# Mutating a nanobody against an iron-molybdenum cofactor biosynthesis protein

The target is a dinitrogenase iron-molybdenum cofactor biosynthesis domain-containing protein from Thermodesulfobacteriota.

Target sequence: MKIAVPIEGEMIAEHFGHAPQFAIYTVEGDTLKKELLVPPPHEPGVIPQWLSSLGVDCILCGMLGHRAVAFFEEFGIKIVSGVPPMPADEAVAQFLAGTLRVTPRFCGGGHGHGCGGHGHRL

Starting nanobody, numbered sequentially along the chain: QVQLVETGGGLVQAGGSLRLSCAASGSISSITTLGWFRQAPGKEREFVATIIRALGKTYYADSVKGRFTISRDNGKNMVYLQMHSLKPEDTAIYYCAAERVRPGSALEIIYYWGQGTQVTVSS

A model of the two together, with the target as the first chain:
């Protein structure tokens, strides 16, 4: 499984199209590999196509516009949007644990903040 | 197919200790977490502890934090739950759980369960 995260330094970038780098996490059994890559220019469909060519299965990101959603869906890349400002490594850890929350834990879901709460795994 | 086999359940006095073991086998390469859930009589199955295979990072329910420790044996697909300071409220069937997290429009989580092992804590 390959997970893409747009980043600024260690943190998730709020907008994938302006991120200076992407972190690509490859999860295989007991191993995790992390690669830092510089994305191509932000033009319609370019970044989603690039991530598809890398074999990316999903993207973890903050905000995502409707046009970008359509491109990711076309390339079969799953979307986890509304991730709050946090370190990318921590977001991936919570995703793998199935505890990553975008609304109940940080208040206001699609507005960037949700209230605390339990995932279905707690 | 994933198979999970628990051992180590039994009867223990309050304040006592037990160690549960779980052996995972089958198609485990895609499993993201190994962990423990429990179900007390008349209650819903509840989360106890989990460990992320690729990271070794652990998470605990608040009710067991500081008393229970989850660990795993690298390369042997074994997960353990060391339980200390056991209380009558810890009485339950304990299930080993394996999880595969798949990306989707929402998180797609597939659970695999063991048969469970009874833990009984007498007062």
């Amino acid at each position: 499984m390959k997970i893409a995260v747009p980043i600024e330094g260690e943190m998730i970038a709020e907008h994938f199209g302006h991120a200076p780098q992407f972190a690509i996490y490859t999860v295989e059994g007991d191993t995790l590999k992390k690669e830092l890559l510089v994305p191509p220019p932000h033009e319609p469909g370019v970044i989603p196509q690039w991530l598809s060519s890398l074999g990316v299965d999903c993207i973890l990101c903050g905000m995502l516009g409707h046009r970008a959603v359509a491109f990711f869906e076309e390339f079969g890349i799953k979307i986890v949007s509304g991730v709050p400002p946090m370190p990318a490594d921590e977001a991936v850890a919570q995703f793998l644990a199935g505890t990553l929350r975008v609304t109940p834990r940080f208040c206001g879901g699609g507005h960037g903040h949700g209230c605390g709460g339990h995932g279905h795994r707690l | 197919q994933v198979q999970l086999v628990e051992t180590g359940g039994g009867l223990v006095q309050a304040g006592g200790s037990l160690r549960l073991s779980c052996a995972a086998s089958g198609s485990i390469s895609s499993i993201t977490t190994l962990g423990w859930f429990r179900q007390a009589p008349g209650k819903e199955r509840e989360f106890v502890a989990t460990i992320i295979r690729a990271l070794g990072k652990t998470y605990y329910a608040d009710s067991v934090k500081g008393r229970f420790t989850i660990s795993r044996d690298n390369g042997k697909n074994m997960v353990y739950l060391q339980m200390h300071s056991l209380k009558p409220e810890d009485t339950a069937i304990y299930y080993c759980a394996a999880e595969r997290v798949r990306p989707g429009s929402a998180l797609e989580i597939i659970y695999y369960w063991g048969q469970g092992t009874q833990v009984t804590v007498s007062s």

All structures and binding outcomes here are computed predictions, not measurements.

## Trial 1: A54V and I109M

Does the starting design, our first template, bind better or worse with A54V in CDR2 and I109M in CDR3?

Result: Worse, by prediction. One mutation adds bulk, and the other trades a branched side chain for a flexible one. Neither design docks convincingly, so no contacts explain the drop.

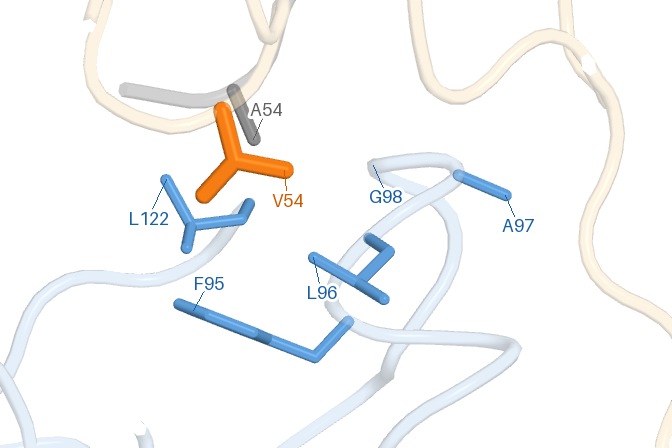
A54V near target F95, L96 and A97, with the old binder overlaid on the new pose; in close-ups, old side chains are gray, new ones orange and target residues blue. The close-ups each come from a single predicted structure, whose polar contacts are dashed; the text goes by what most predictions agree on, which may be fewer bonds.

## Trial 2: I109M

Does I109M alone raise, lower or preserve binding?

Result: It lowers predicted binding. Methionine is unfavorable here even without A54V, though the pose is too uncertain to say why.

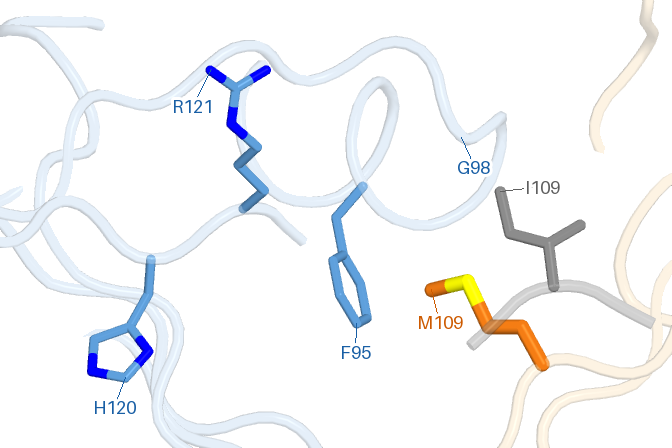
I109M with target F95, G98, H120 and R121.

## Trial 3: R53Y and Y111F

If we introduce R53Y in CDR2 and Y111F in CDR3, does binding go down?

Result: Yes, it is predicted to drop. The binder gives up a positive charge and a hydroxyl, and still has no reliable placement on the target.

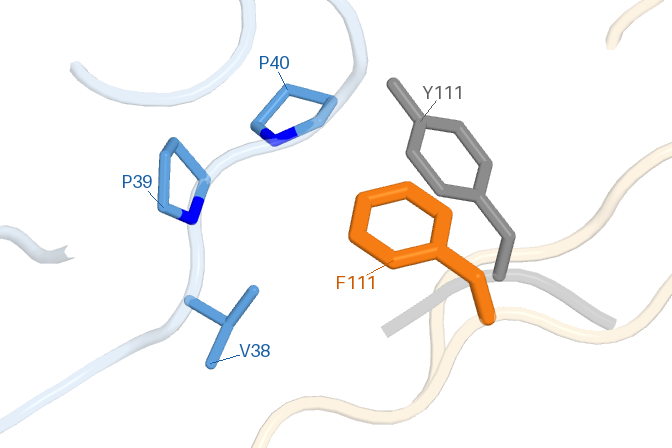
Y111F near target V38, P39 and P40, with the old binder overlaid on the new pose.

## Trial 4: L55V and I109Q

Is binding better or worse with L55V in CDR2 and I109Q in CDR3?

Result: Worse, as modelled. Both mutations reduce hydrophobic surface, but without a trustworthy pose neither can be tied to a lost contact.

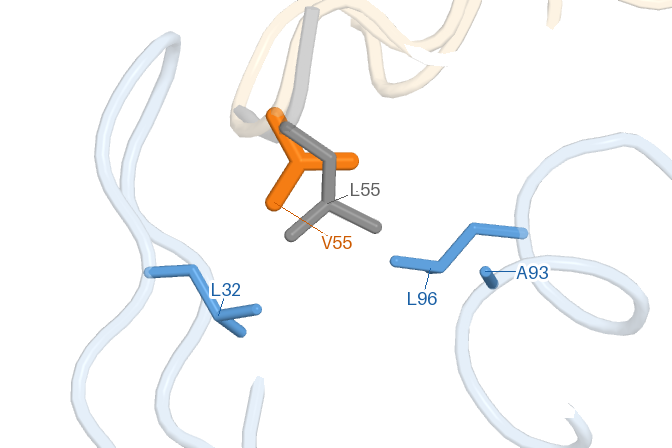
L55V with target L32, A93 and L96.

## Trial 5: K57S

Does K57S in CDR2 raise, lower or preserve binding?

Result: It lowers computed binding. The long, positively charged lysine seems more useful than a small serine, although the uncertain docking identifies no partner for it.

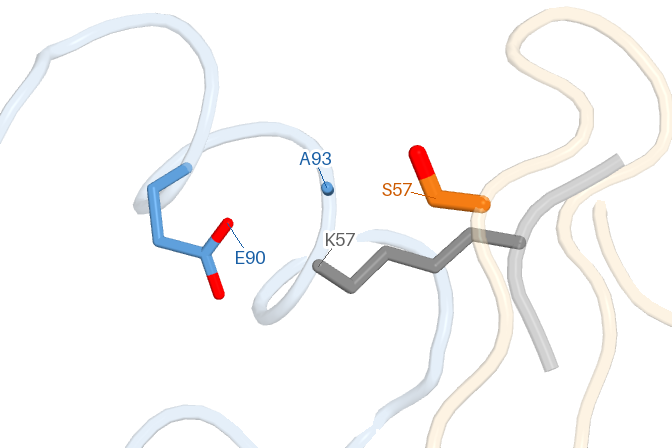
K57S with target E90 and A93.

## Trial 6: R53T and G104Q

Does binding fall with R53T in CDR2 and G104Q in CDR3?

Result: Yes, the prediction is weaker binding. The pair removes a charge and a flexible glycine. The pose remains unresolved, so the cause is unknown and the starting design stays the template.

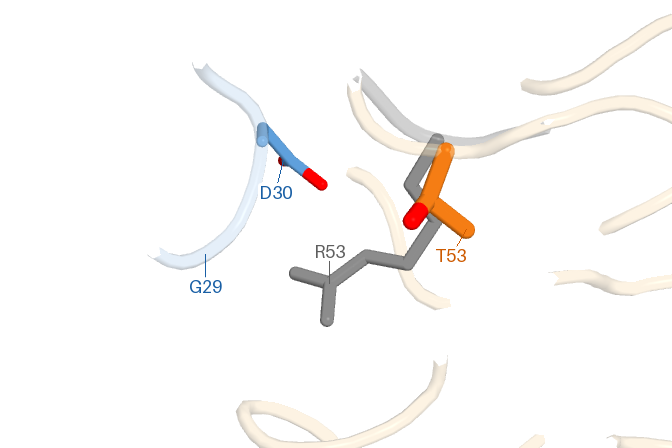
R53T with target G29 and D30.

## Trial 7: T33S and P103F

Do T33S in CDR1 and P103F in CDR3 strengthen or weaken binding?

Result: They greatly strengthen it, by prediction, and this becomes the template. The binder now has a well-defined pose. Its F103 rests against target M1, D57, C58 and K78, while its S33 just grazes target L96 and A97.

An aromatic ring suits the sulfur-containing side chains and the aliphatic stem of lysine at this site, and removing proline also frees the backbone. F103 looks like the larger contributor, but the mutations arrive together, so that is an inference.

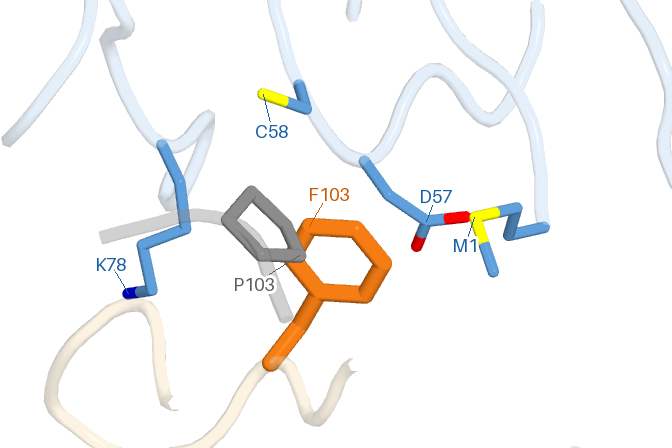
P103F with target M1, D57, C58 and K78, with the old binder overlaid on the new pose.

## Trial 8: K57S and F103L

Do K57S and F103L raise, lower or preserve binding?

Result: They lower predicted binding sharply, and the pose becomes unreliable. In the template, binder K57 forms a salt bridge with target E90, which serine cannot replace. Leucine at 103 stays hydrophobic but lacks the broad ring that lies against target M1 and C58. K57S alone hurts the starting design, yet either mutation could drive this loss.

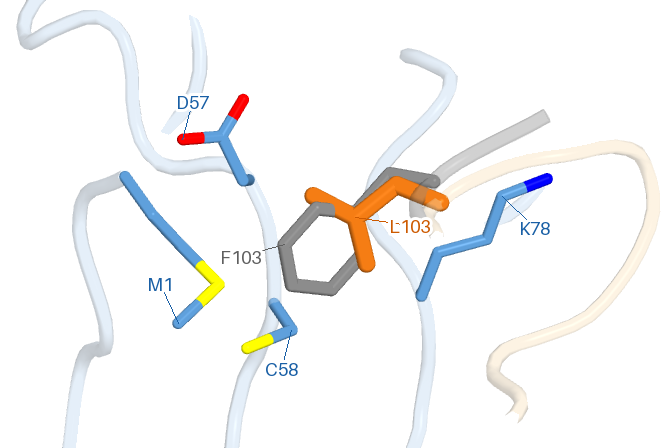
F103L with target M1, D57, C58 and K78.

## Trial 9: G104A and L107Y

If CDR3 takes G104A and L107Y, does binding go down?

Result: Yes, modelled binding drops steeply, with no dependable pose left. The template's G104 makes a backbone hydrogen bond to target K78, and its L107 sits against target K78 and F95. Alanine may restrict the backbone shape that bond needs, or tyrosine may be too large for leucine's place.

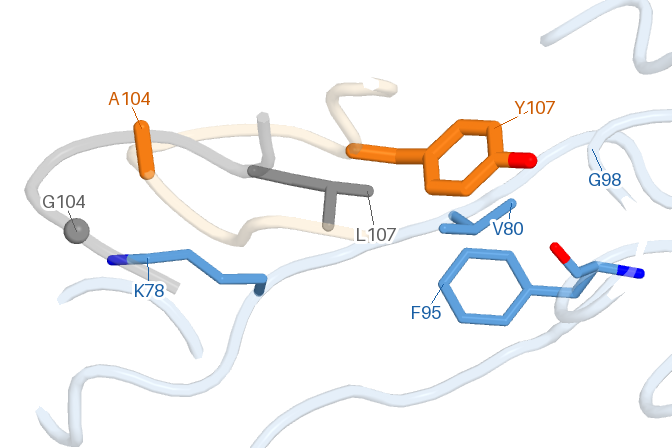
L107Y and G104A with target K78, V80, F95 and G98, overlaid on the template's pose.

## Trial 10: L55Y and F103Y

Is binding better or worse with L55Y and F103Y?

Result: Much worse, as computed, and the docking turns uncertain. The template's L55 contacts target L32 and A93, a nonpolar patch where tyrosine may not fit. At binder position 103, tyrosine keeps the ring but adds a hydroxyl, which could be costly to bury near target M1 and C58. The two effects cannot be separated.

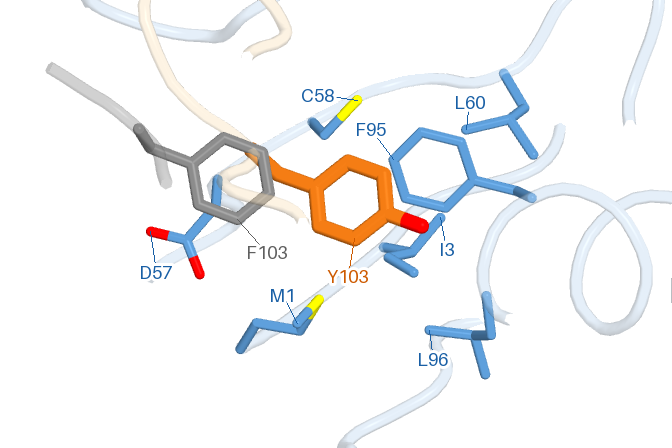
F103Y with target M1, I3, C58, L60, F95 and L96, overlaid on the template's pose.

## Trial 11: A106S

Does A106S in CDR3 raise, lower or preserve binding?

Result: It lowers predicted binding. Alanine and serine both only brush target K78, and the added hydroxyl gains no hydrogen bond to the target. These contacts do not explain the decline.

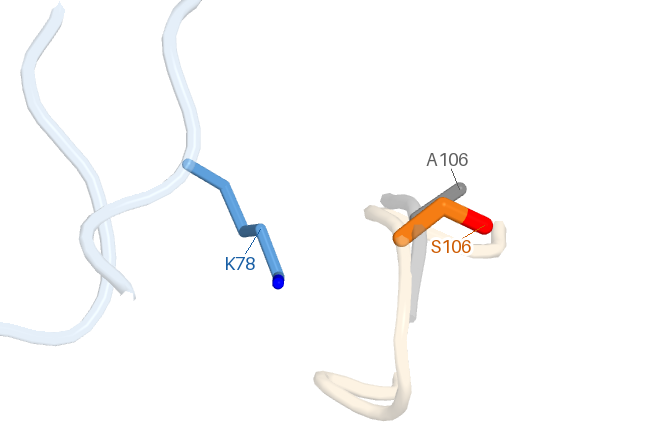
A106S with target K78.

## Trial 12: S29R and T32D

Does binding go down with S29R and T32D in CDR1?

Result: Yes, predicted binding falls a long way, and the binder loses its clear placement. The template's S29 is only marginally in contact with target G29, but its T32 both leans on target L96 and hydrogen bonds to that residue's backbone. Aspartate would put a charge beside a leucine and probably cannot donate the same bond. The bulky arginine may also interfere.

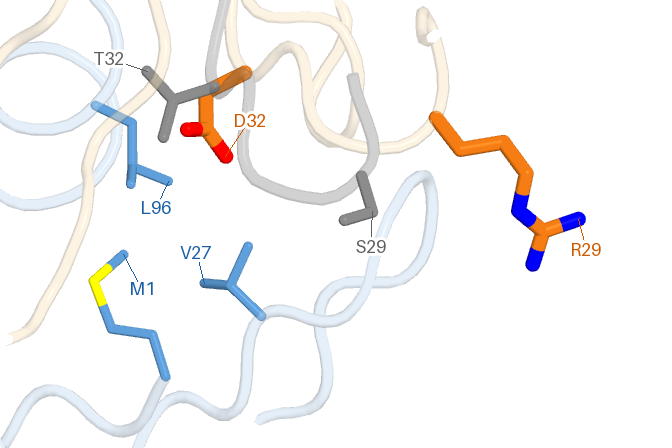
T32D and S29R with target M1, V27 and L96.

## Trial 13: F103L and S105G

With F103L and S105G in CDR3, does the nanobody hold the target more or less tightly than the template does?

Result: Far less tightly, by prediction, with no credible pose. The template's S105 hydrogen bonds to target K78 through its backbone, which glycine could also do, though it may loosen the loop. F103L has now appeared in two large losses with different partners. That suggests the ring matters, without isolating its effect.

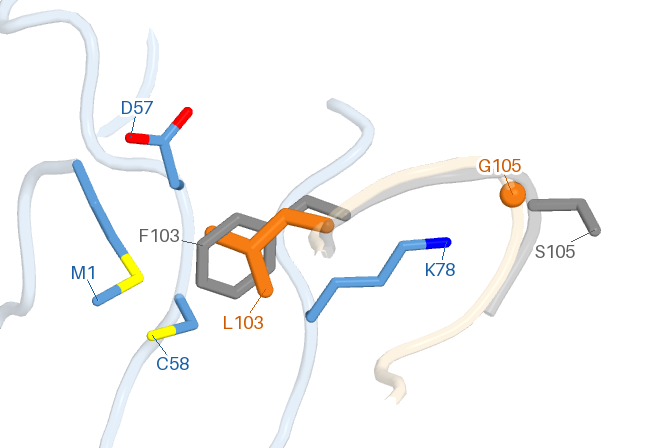
F103L and S105G with target M1, D57, C58 and K78.

## Trial 14: S33I and L55M

Do S33I and L55M raise, lower or preserve binding?

Result: They greatly lower modelled binding and leave the pose in doubt. Isoleucine may crowd the spot where binder S33 skims target L96 and A97. Methionine is hydrophobic, but may not match leucine's fit against target L32 and A93.

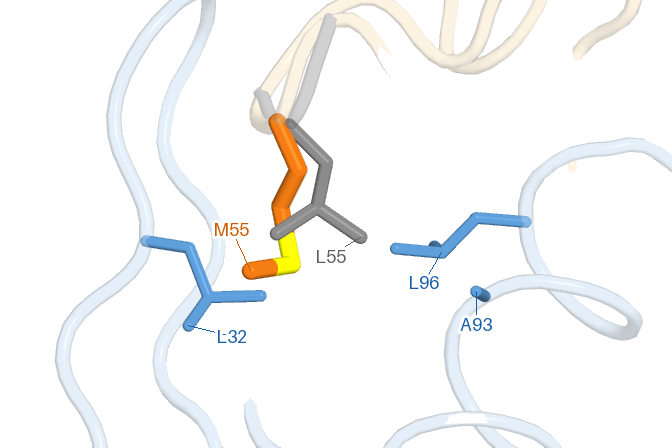
L55M with target L32, A93 and L96, overlaid on the template's pose.

## Trial 15: L55N and V101T

If we introduce L55N in CDR2 and V101T in CDR3, does binding drop?

Result: Yes, computed binding drops heavily, and no firm pose remains. Both mutations roughly preserve size while adding polarity, where binder L55 meets target L32 and A93 and binder V101 meets target F95. Polar groups probably pay to shed water at these oily surfaces and get little back.

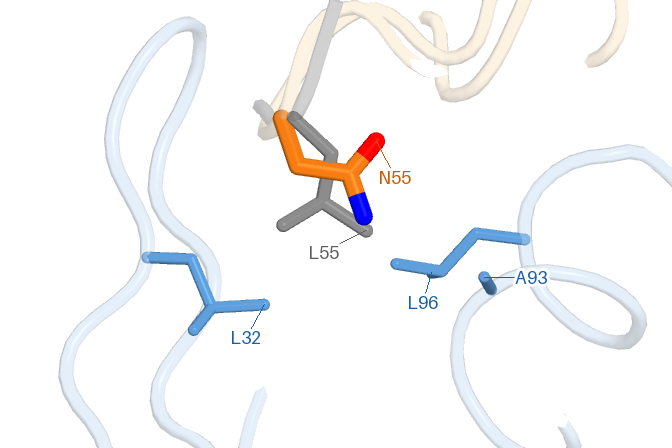
L55N with target L32, A93 and L96, overlaid on the template's pose.

## Trial 16: V101I and S105R

Is binding better or worse with V101I and S105R in CDR3?

Result: Much better, by prediction, and both carry forward into the template. Binder V101 contacts target F95, whereas I101, one carbon larger, reaches both F95 and L96. Binder R105 loses serine's backbone hydrogen bond to target K78 and only grazes that residue, so the bond appears dispensable. Fuller hydrophobic packing is the plausible source of the gain, though neither mutation is tested alone.

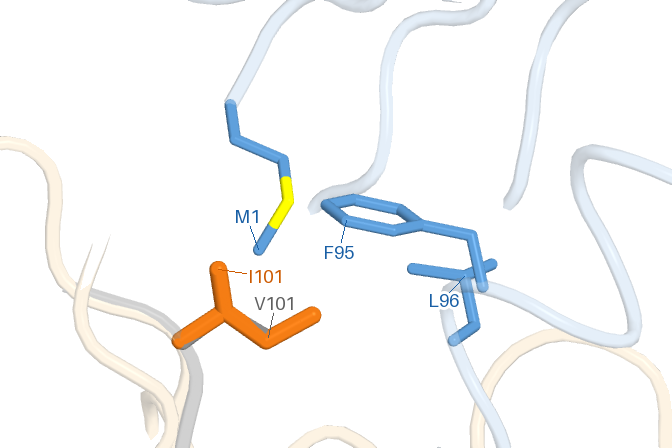
V101I with target M1, F95 and L96.

## Trial 17: E99L

Does E99L in CDR3 raise, lower or preserve binding?

Result: It raises predicted binding, and the template takes it on. Binder E99 hydrogen bonds to the backbone of target G98; leucine gives that up and settles against target A97. Elsewhere, binder S33 gains a hydrogen bond to the backbone of target L96. Replacing a charge beside this nonpolar patch probably lets the surfaces fit together more comfortably.

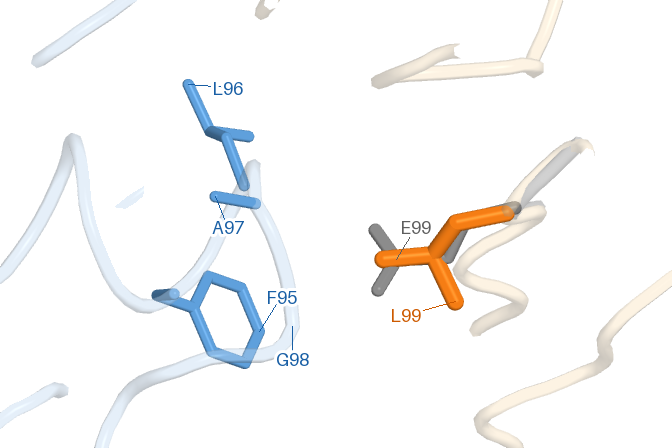
E99L with target F95, L96, A97 and G98.

## Trial 18: T32A and S33F

Does binding go down with T32A and S33F in CDR1?

Result: Yes, it drops in the prediction, and the binder adopts a different pose. Binder A32 still touches target L96, and F33 finds target V27, but both hydrogen bonds to the L96 backbone disappear along with the hydroxyls. The new packing apparently does not compensate, and the template is unchanged.

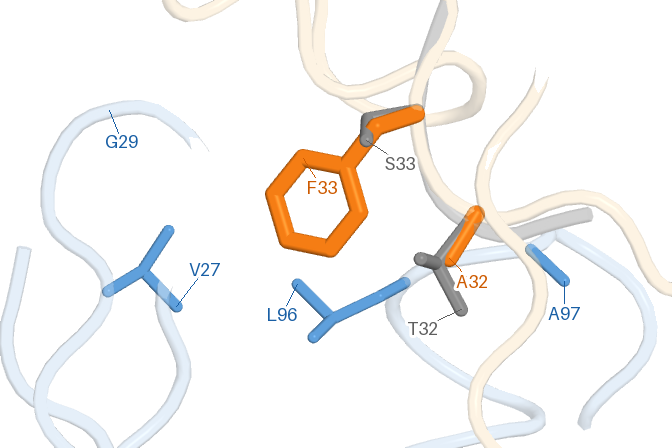
T32A and S33F with target V27, G29, L96 and A97, with the old binder overlaid on the new pose.

## The final design

The best design overall comes from trial 17 and carries T33S, E99L, V101I, P103F and S105R. It has a confidently modelled interface and is predicted to bind far better than the start.

Final sequence: QVQLVETGGGLVQAGGSLRLSCAASGSISSITSLGWFRQAPGKEREFVATIIRALGKTYYADSVKGRFTISRDNGKNMVYLQMHSLKPEDTAIYYCAALRIRFGRALEIIYYWGQGTQVTVSS

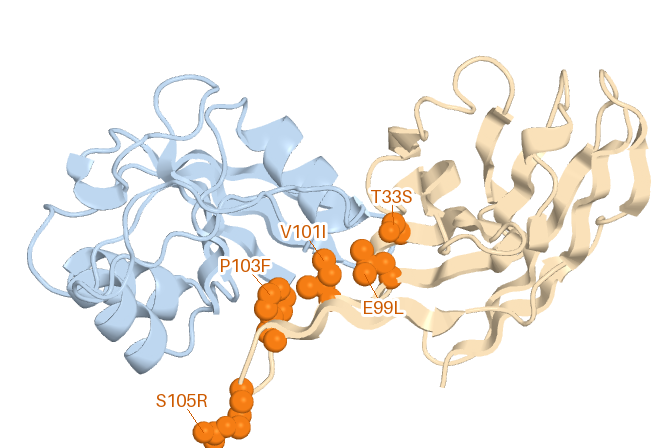
The whole final complex, with the target pale blue, the binder pale orange and side chains that differ from the start as orange spheres.

## What this target wants from a binder

The predictions favor hydrophobic coverage of the target helix from A93 to A97. Binder I52, L55, L99, I101 and L107 supply it with branched aliphatic side chains. Next to this, the predictions favor phenylalanine at binder position 103 against target M1, D57, C58 and K78, followed by G104, whose backbone bonds to K78. Binder I109 adds a contact with target L122.

Polar groups are favored where they have partners. The small hydroxyl-bearing T32 and S33 of the binder bond to the backbone of target L96. Binder K57 and Y59 engage target E90, while binder R53 and framework R72 form salt bridges with target D30. I52, Y59 and R72 are never mutated, so their roles rest on the modelled structure alone.

The clearest things to avoid, from single mutations, are glutamate in place of leucine at binder position 99, serine at 57 or 106, and methionine at 109. Paired mutations argue more tentatively against replacing L55, F103 or G104, adding polarity at 101, putting bulk at 33 or 107, and removing the hydroxyl at 32.